# Designing a minibinder against the FhaA N-terminal domain-containing protein

The target is an FhaA N-terminal domain-containing protein from Actinomycetes, possibly just one domain of it. The site is mostly helical, mixing nonpolar side chains with several arginines and acidic residues.

Target sequence: MSLPSEVQDRLACVANLLARPGQLDGVRIRCCAELLRTAVERSVARACGAENTDRPVHALLISLPSHVDADLAHDASQLWHALSRAIRHHGYELTPTVAELTGWHADTASVAASLRPTLTLSGNIDLT

The binder has 63 residues and two helices.

Starting sequence: SPNLIPRETREAELEETKRIVRRMIERLEREIRSAKRAGGDGARRARQLEQARDNLRDILRLL

Every structure here, like every gain, loss or neutral effect, is a computational estimate, not a measurement. Each candidate is made by mutating the best binder so far, the incumbent, and is compared with it.

## 1. R7E

What happens when binder Arg7, early in the first helix, reverses its charge to become glutamate?

Result: The candidate is predicted to bind better and becomes the incumbent. Arg7 makes a salt bridge with target Asp54 and a hydrogen bond to its backbone. Glu7 instead rests against target Pro56 and hydrogen-bonds to the backbone of Val57. Binder Arg10 also loses a close approach to target Arg37, so relief of repulsion may contribute.

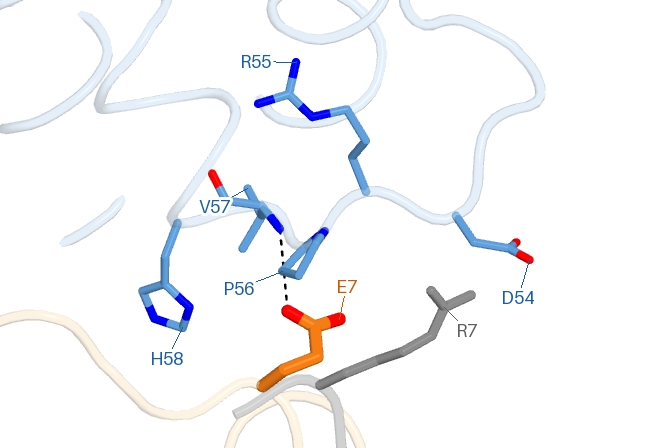
R7E near target Asp54, Pro56 and Val57, with the old side chain gray, the new one orange and target residues blue. Here and below, any dashes link polar atoms that lie close in one sampled model; only those that persist from model to model count as bonds in the text.

## 2. P6I and L62S

How does the binder fare with isoleucine for Pro6 in its first helix and serine for Leu62 in its second?

Result: The predicted loss is large, and the incumbent stays. Pro6 only grazes target His58, whereas Leu62 lies against target Asp9, Arg10 and Cys13. The candidate cannot be placed reliably, so its contacts are unknown. Losing leucine's nonpolar bulk is a plausible cause, but the two mutations are not separated.

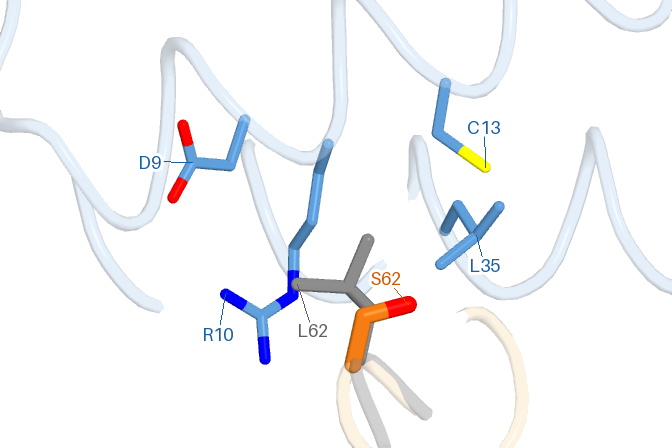
L62S laid onto the incumbent's pose, beside target Asp9, Arg10, Cys13 and Leu35.

## 3. R10Y

What does tyrosine do in place of binder Arg10, in the first helix?

Result: The mutation is computed to be unfavorable and is dropped. Arginine lies along target Glu41 and forms a salt bridge with it. Tyrosine leans on target Arg37 instead, and its neutral ring apparently cannot make up for the lost charge pair.

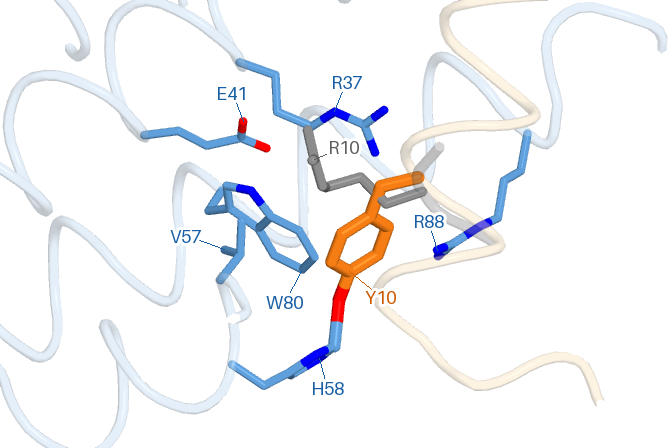
R10Y among target Arg37, Glu41, Val57 and Trp80.

## 4. I5Y and L62D

What if binder Ile5, in the opening loop, becomes tyrosine while Leu62 becomes aspartate?

Result: This candidate is predicted to bind far worse and is set aside. Ile5 has no lasting target contact to lose, but Leu62 does. Aspartate would put a short, negative side chain near target Asp9, which may repel it. That remains an inference, since no dependable complex emerges and Tyr5 could also matter.

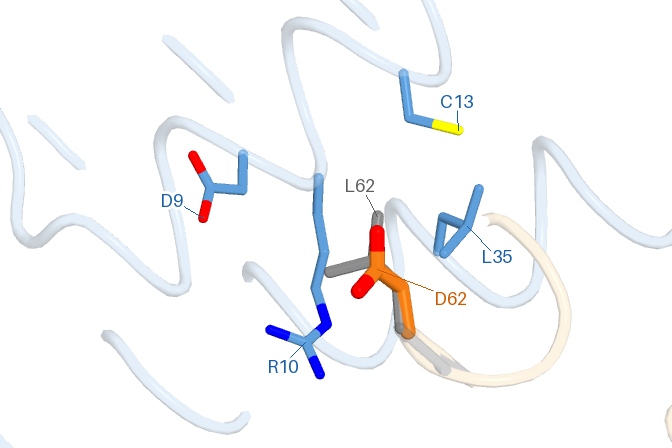
L62D laid onto the incumbent's pose, with target Asp9, Arg10, Cys13 and Leu35.

## 5. L4S

What follows from replacing binder Leu4, also in the opening loop, with a small polar serine?

Result: Predicted binding is essentially unchanged, and Leu4 stays. Neither side chain holds a steady contact with the target in this comparison, which probably explains the indifference.

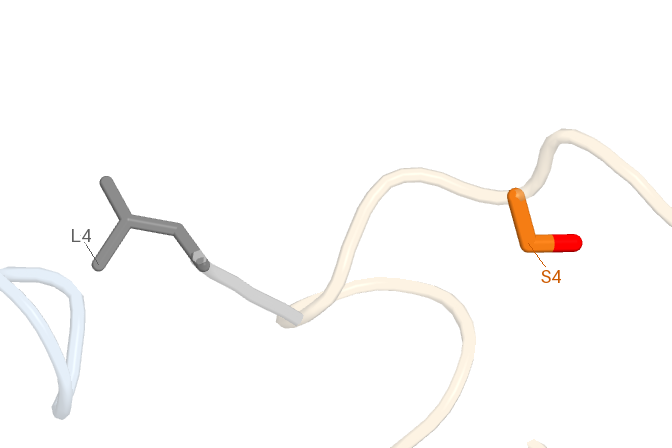
L4S with the old binder laid onto the new pose and no target residue near enough to draw.

## 6. E13L

How does nonpolar leucine compare with binder Glu13, in the first helix?

Result: It brings a predicted loss and is not kept. Glu13 forms salt bridges with target Arg37 and Arg88, plus a backbone hydrogen bond with Arg30. Leucine preserves the packing against target Ile87 and Arg88 but loses those polar links. Binder Arg10 also comes close to the like-charged target Arg37. A new salt bridge between binder Glu16 and target Arg30 seems insufficient compensation.

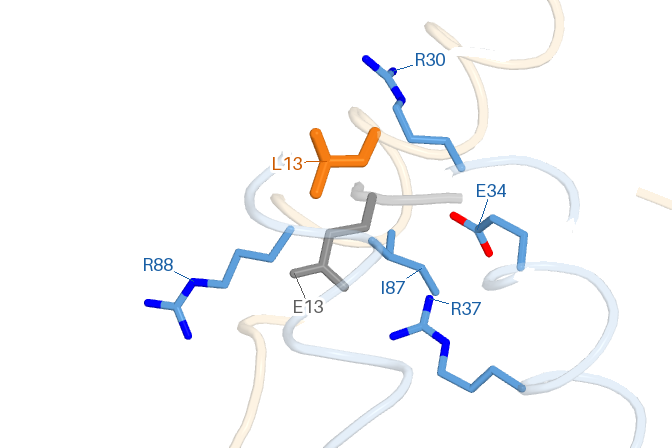
E13L among target Arg30, Arg37, Ile87 and Arg88.

## 7. I5T and M24E

What happens with threonine at binder Ile5 and glutamate at Met24, in the first helix?

Result: The pair is computed to be favorable, and both mutations enter the incumbent. Position 5 has no steady target contact before or after, and Glu24 gives up methionine's contact with target Val27. Elsewhere, binder Leu62 gains contact with target Leu35, and binder Leu63 with target Glu34. Better seating of the binder's end may help, but the local contacts do not explain the gain, and neither mutation can be credited alone.

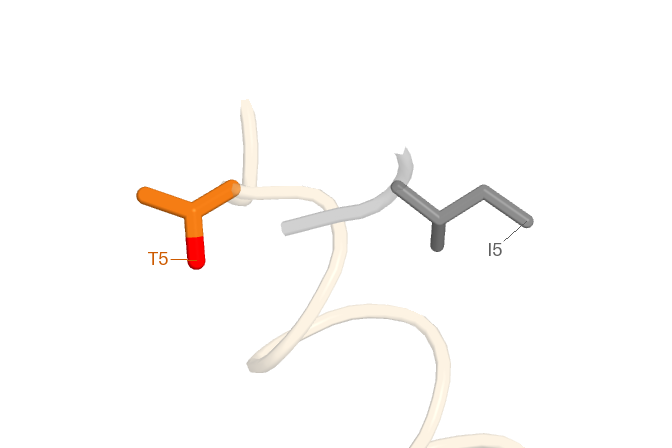
I5T with the old binder laid onto the new pose and no target residue in drawing range.

## 8. E13I and N55W

What comes of isoleucine at binder Glu13 together with tryptophan at Asn55, in the second helix?

Result: A large predicted loss leaves the incumbent in place. Trp55 reaches target Arg20 and Gln23, where asparagine only brushes Arg20. Ile13, however, loses the salt bridges to target Arg37 and Arg88 and makes only glancing contacts. As with E13L, removing the negative charge looks costly, though tryptophan may share the blame.

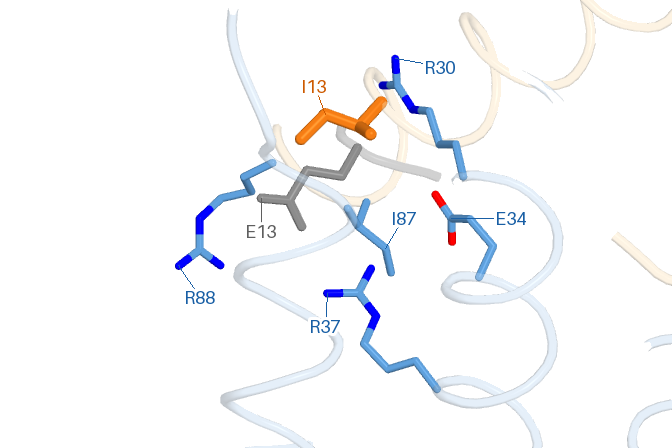
E13I beside target Arg30, Glu34, Arg37, Ile87 and Arg88.

## 9. L62F

How does a larger, aromatic phenylalanine perform in place of binder Leu62?

Result: The candidate is predicted to bind worse, so leucine remains. Phenylalanine retains the contacts with target Asp9 and Cys13 and the backbone hydrogen bond with target Arg10, but loses Leu35. Binder Arg10 also parts from target Val57. Both side chains at 62 are nonpolar, so shape probably matters here.

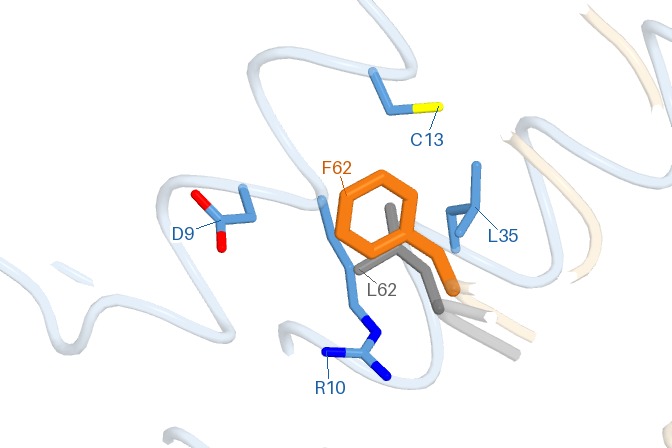
L62F next to target Asp9, Arg10, Cys13 and Leu35.

## 10. I59A

What happens when binder Ile59, in the second helix, is shortened to alanine?

Result: There is a predicted gain, and this candidate becomes the incumbent. Isoleucine presses against target Cys13, Leu17 and Cys31, which alanine hardly reaches. New contacts appear elsewhere: binder Val21, Glu24 and Ala52 meet target Cys31, Val27 and Arg20, respectively, although binder Glu7 and Arg10 lose their links to target Val57. The smaller side chain may let both helices settle against the target.

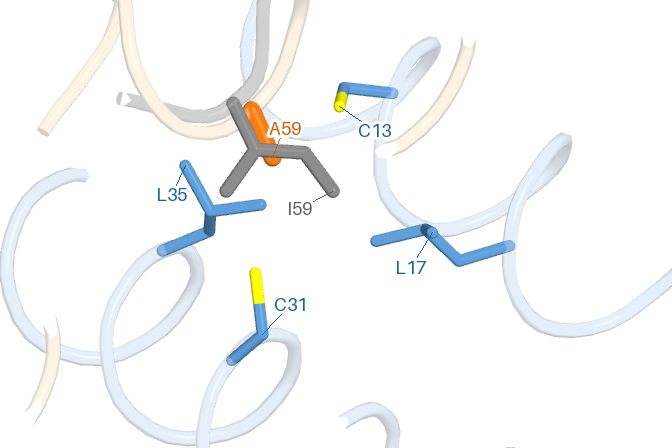
I59A facing target Cys13, Leu17, Cys31 and Leu35.

## 11. T17N and D58Y

What if binder Thr17, in the first helix, becomes asparagine and Asp58, in the second, becomes tyrosine?

Result: The combination is computed to be unfavorable and is discarded. Asn17 keeps threonine's hydrogen bonds and packing with target Arg30 and Glu34, and Tyr58 firms up a faint contact with target Cys13. Yet target Arg30 loses its backbone hydrogen bond with binder Glu13 and its contact with binder Glu16. That disturbance may explain the loss, but either mutation could be responsible.

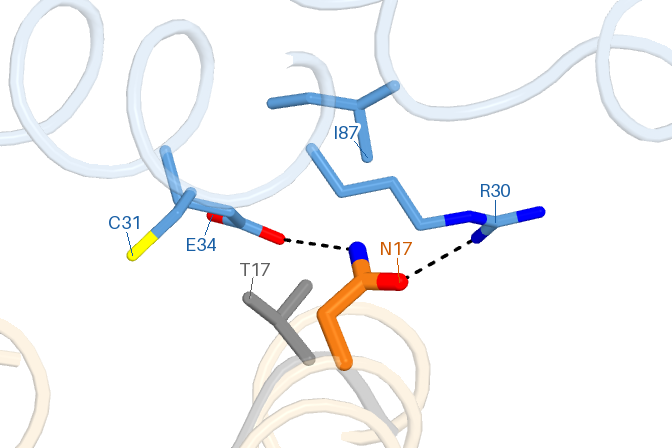
T17N with target Arg30, Cys31, Glu34 and Ile87.

## 12. E13D and E26R

How does the binder respond to aspartate at Glu13 and arginine at Glu26, both in its first helix?

Result: The computed effect is neutral, and neither mutation is adopted. Asp13 reproduces glutamate's contacts, including the salt bridges to target Arg37 and Arg88, while position 26 has no steady target partner in either form. Alongside the leucine and isoleucine candidates, this suggests that charge matters more than length at position 13.

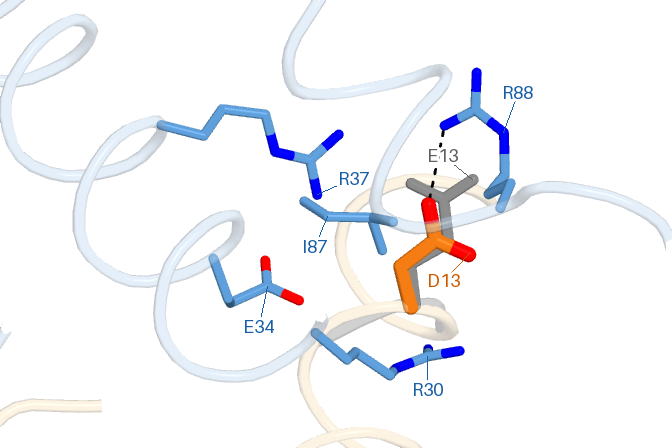
E13D among target Arg30, Arg37, Ile87 and Arg88.

## 13. A52S

What is the effect of giving binder Ala52, in the second helix, serine's hydroxyl group?

Result: The candidate is predicted to bind about as well, so alanine stays. Serine keeps the contact with target Arg20 and adds a hydrogen bond to it. Such a bond may merely replace one with water, leaving little net benefit.

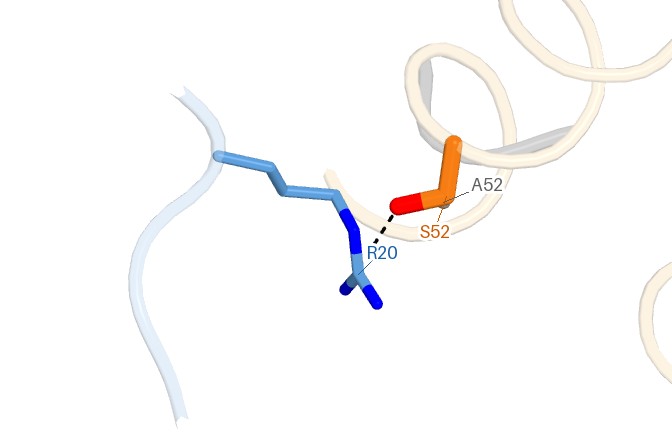
A52S beside target Arg20.

## 14. E7S

What happens if binder Glu7 becomes a short, uncharged serine?

Result: Predicted binding holds level, and Glu7 is retained. The contact with target Pro56 becomes faint, while binder Arg10 gains a hydrogen bond to target Thr38. These changes may offset each other, and Glu7 already lacks its bond to target Val57 in this incumbent.

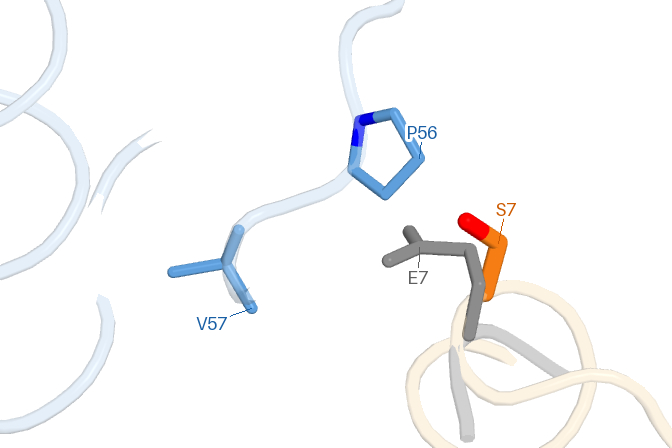
E7S near target Pro56 and Val57.

## 15. N55V

How does nonpolar valine compare with binder Asn55?

Result: No clear change is predicted, and the incumbent stands. Asparagine skims target Cys13, Asn16 and Leu17, whereas valine sits more firmly against Asn16 and Leu17. The contacts do not explain why this extra packing earns nothing.

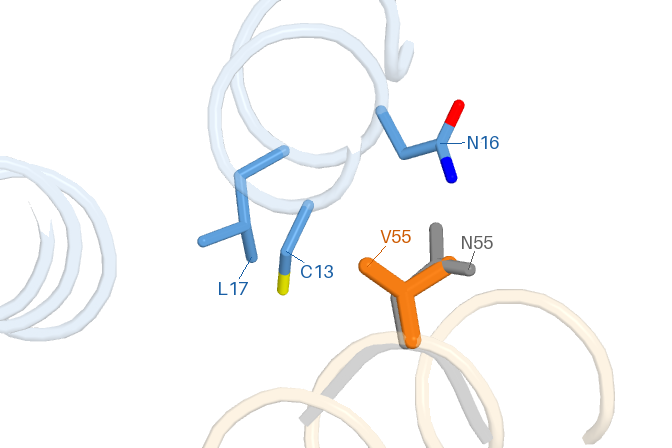
N55V facing target Cys13, Asn16 and Leu17.

## 16. S34A and Q48E

What about alanine for binder Ser34, in the first helix, with glutamate for Gln48, in the second?

Result: The pair is computed to be neutral and is not carried forward. Neither position steadily engages the target before or after, so the mutations probably lie too far from the interface to matter.

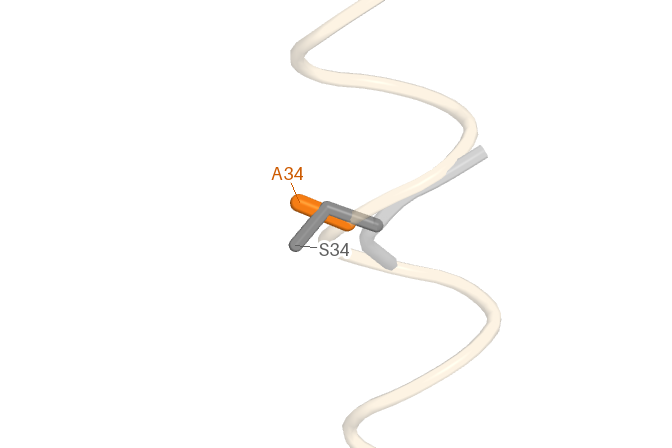
S34A, with no target residue close enough to be shown.

## 17. E7R and R57V

What happens when binder Glu7 returns to arginine and Arg57, in the second helix, becomes valine?

Result: The prediction is roughly a tie, and the incumbent remains. Arg7 trades the contact with target Pro56 for the salt bridge with target Asp54, while binder position 57 has no lasting contact either way. Binder Arg10 gains interactions with target Glu34, Arg37 and Thr38. Glutamate's earlier advantage may depend on the surrounding design, although R57V could mask a difference.

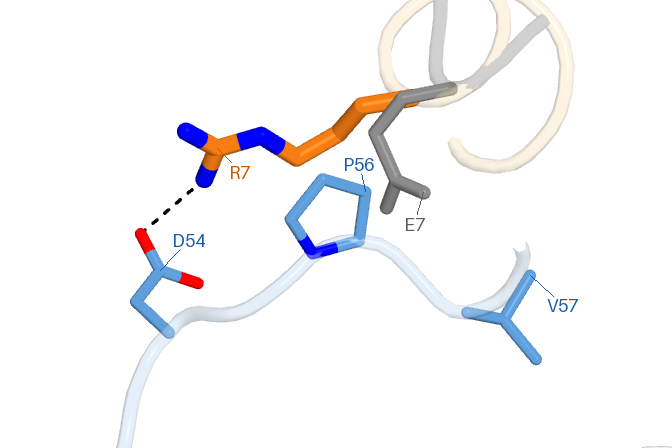
E7R near target Asp54, Pro56 and Val57.

## 18. A52W and L62R

How do tryptophan at binder Ala52 and arginine at Leu62 fare together?

Result: The candidate is predicted to bind worse and is not adopted. Trp52 touches target Arg20, as alanine does. Arg62 gains a salt bridge with target Asp9 but stops packing against target Arg10, though the backbone hydrogen bond survives. A positive charge may sit poorly beside that arginine, but tryptophan's contribution is not isolated.

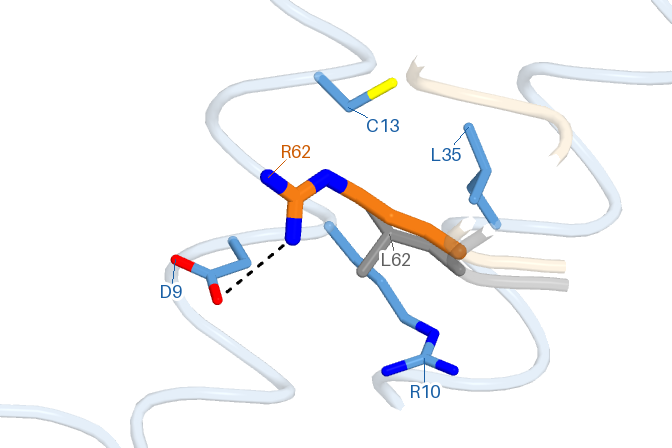
L62R among target Asp9, Arg10, Cys13 and Leu35.

## The overall best design

Candidate 10 is the best of the series. It carries I5T, R7E, M24E and I59A, has a confidently modelled interface, and is predicted to bind far better than the start.

Final sequence: SPNLTPEETREAELEETKRIVRREIERLEREIRSAKRAGGDGARRARQLEQARDNLRDALRLL

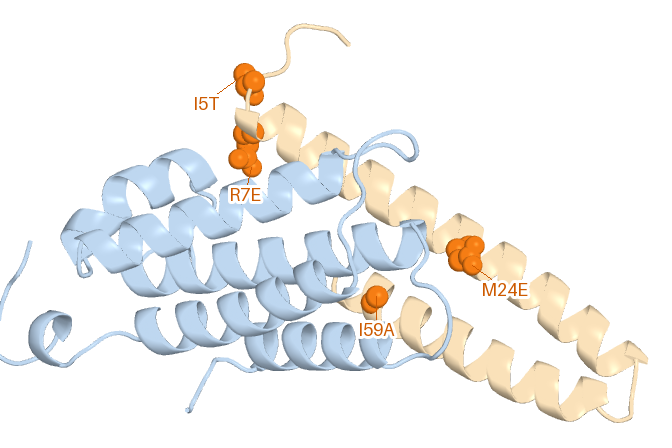
The final complex, with the target pale blue, the binder pale orange and side chains that differ from the start as orange spheres.

## What this target wants from a binder

Along the binder's first helix, the predictions favor complementary charges: arginine at 10 for target Glu41, and glutamate or aspartate at 13 for target Arg37 and Arg88. Binder Thr17 hydrogen-bonds to target Arg30 and Glu34, while binder Ile20 and Val21, neither varied here, cover target Val27 and Cys31.

On the second helix, they favor small alanine over isoleucine at 59, and leucine at 62 against target Asp9, Arg10 and Cys13. Every candidate replacing Leu62 shows a predicted loss, though only phenylalanine is tested alone. Binder Leu56 and Leu63 add nonpolar contacts with target Leu17 and Leu35.

Binder positions 4, 26, 34, 48 and 57 appear tolerant, as does 7 in the final design, and modest changes at 52 and 55 are computed to be neutral. The predictions argue against removing the charges at 10 and 13, replacing Leu62, or assuming that one added contact improves the interface as a whole.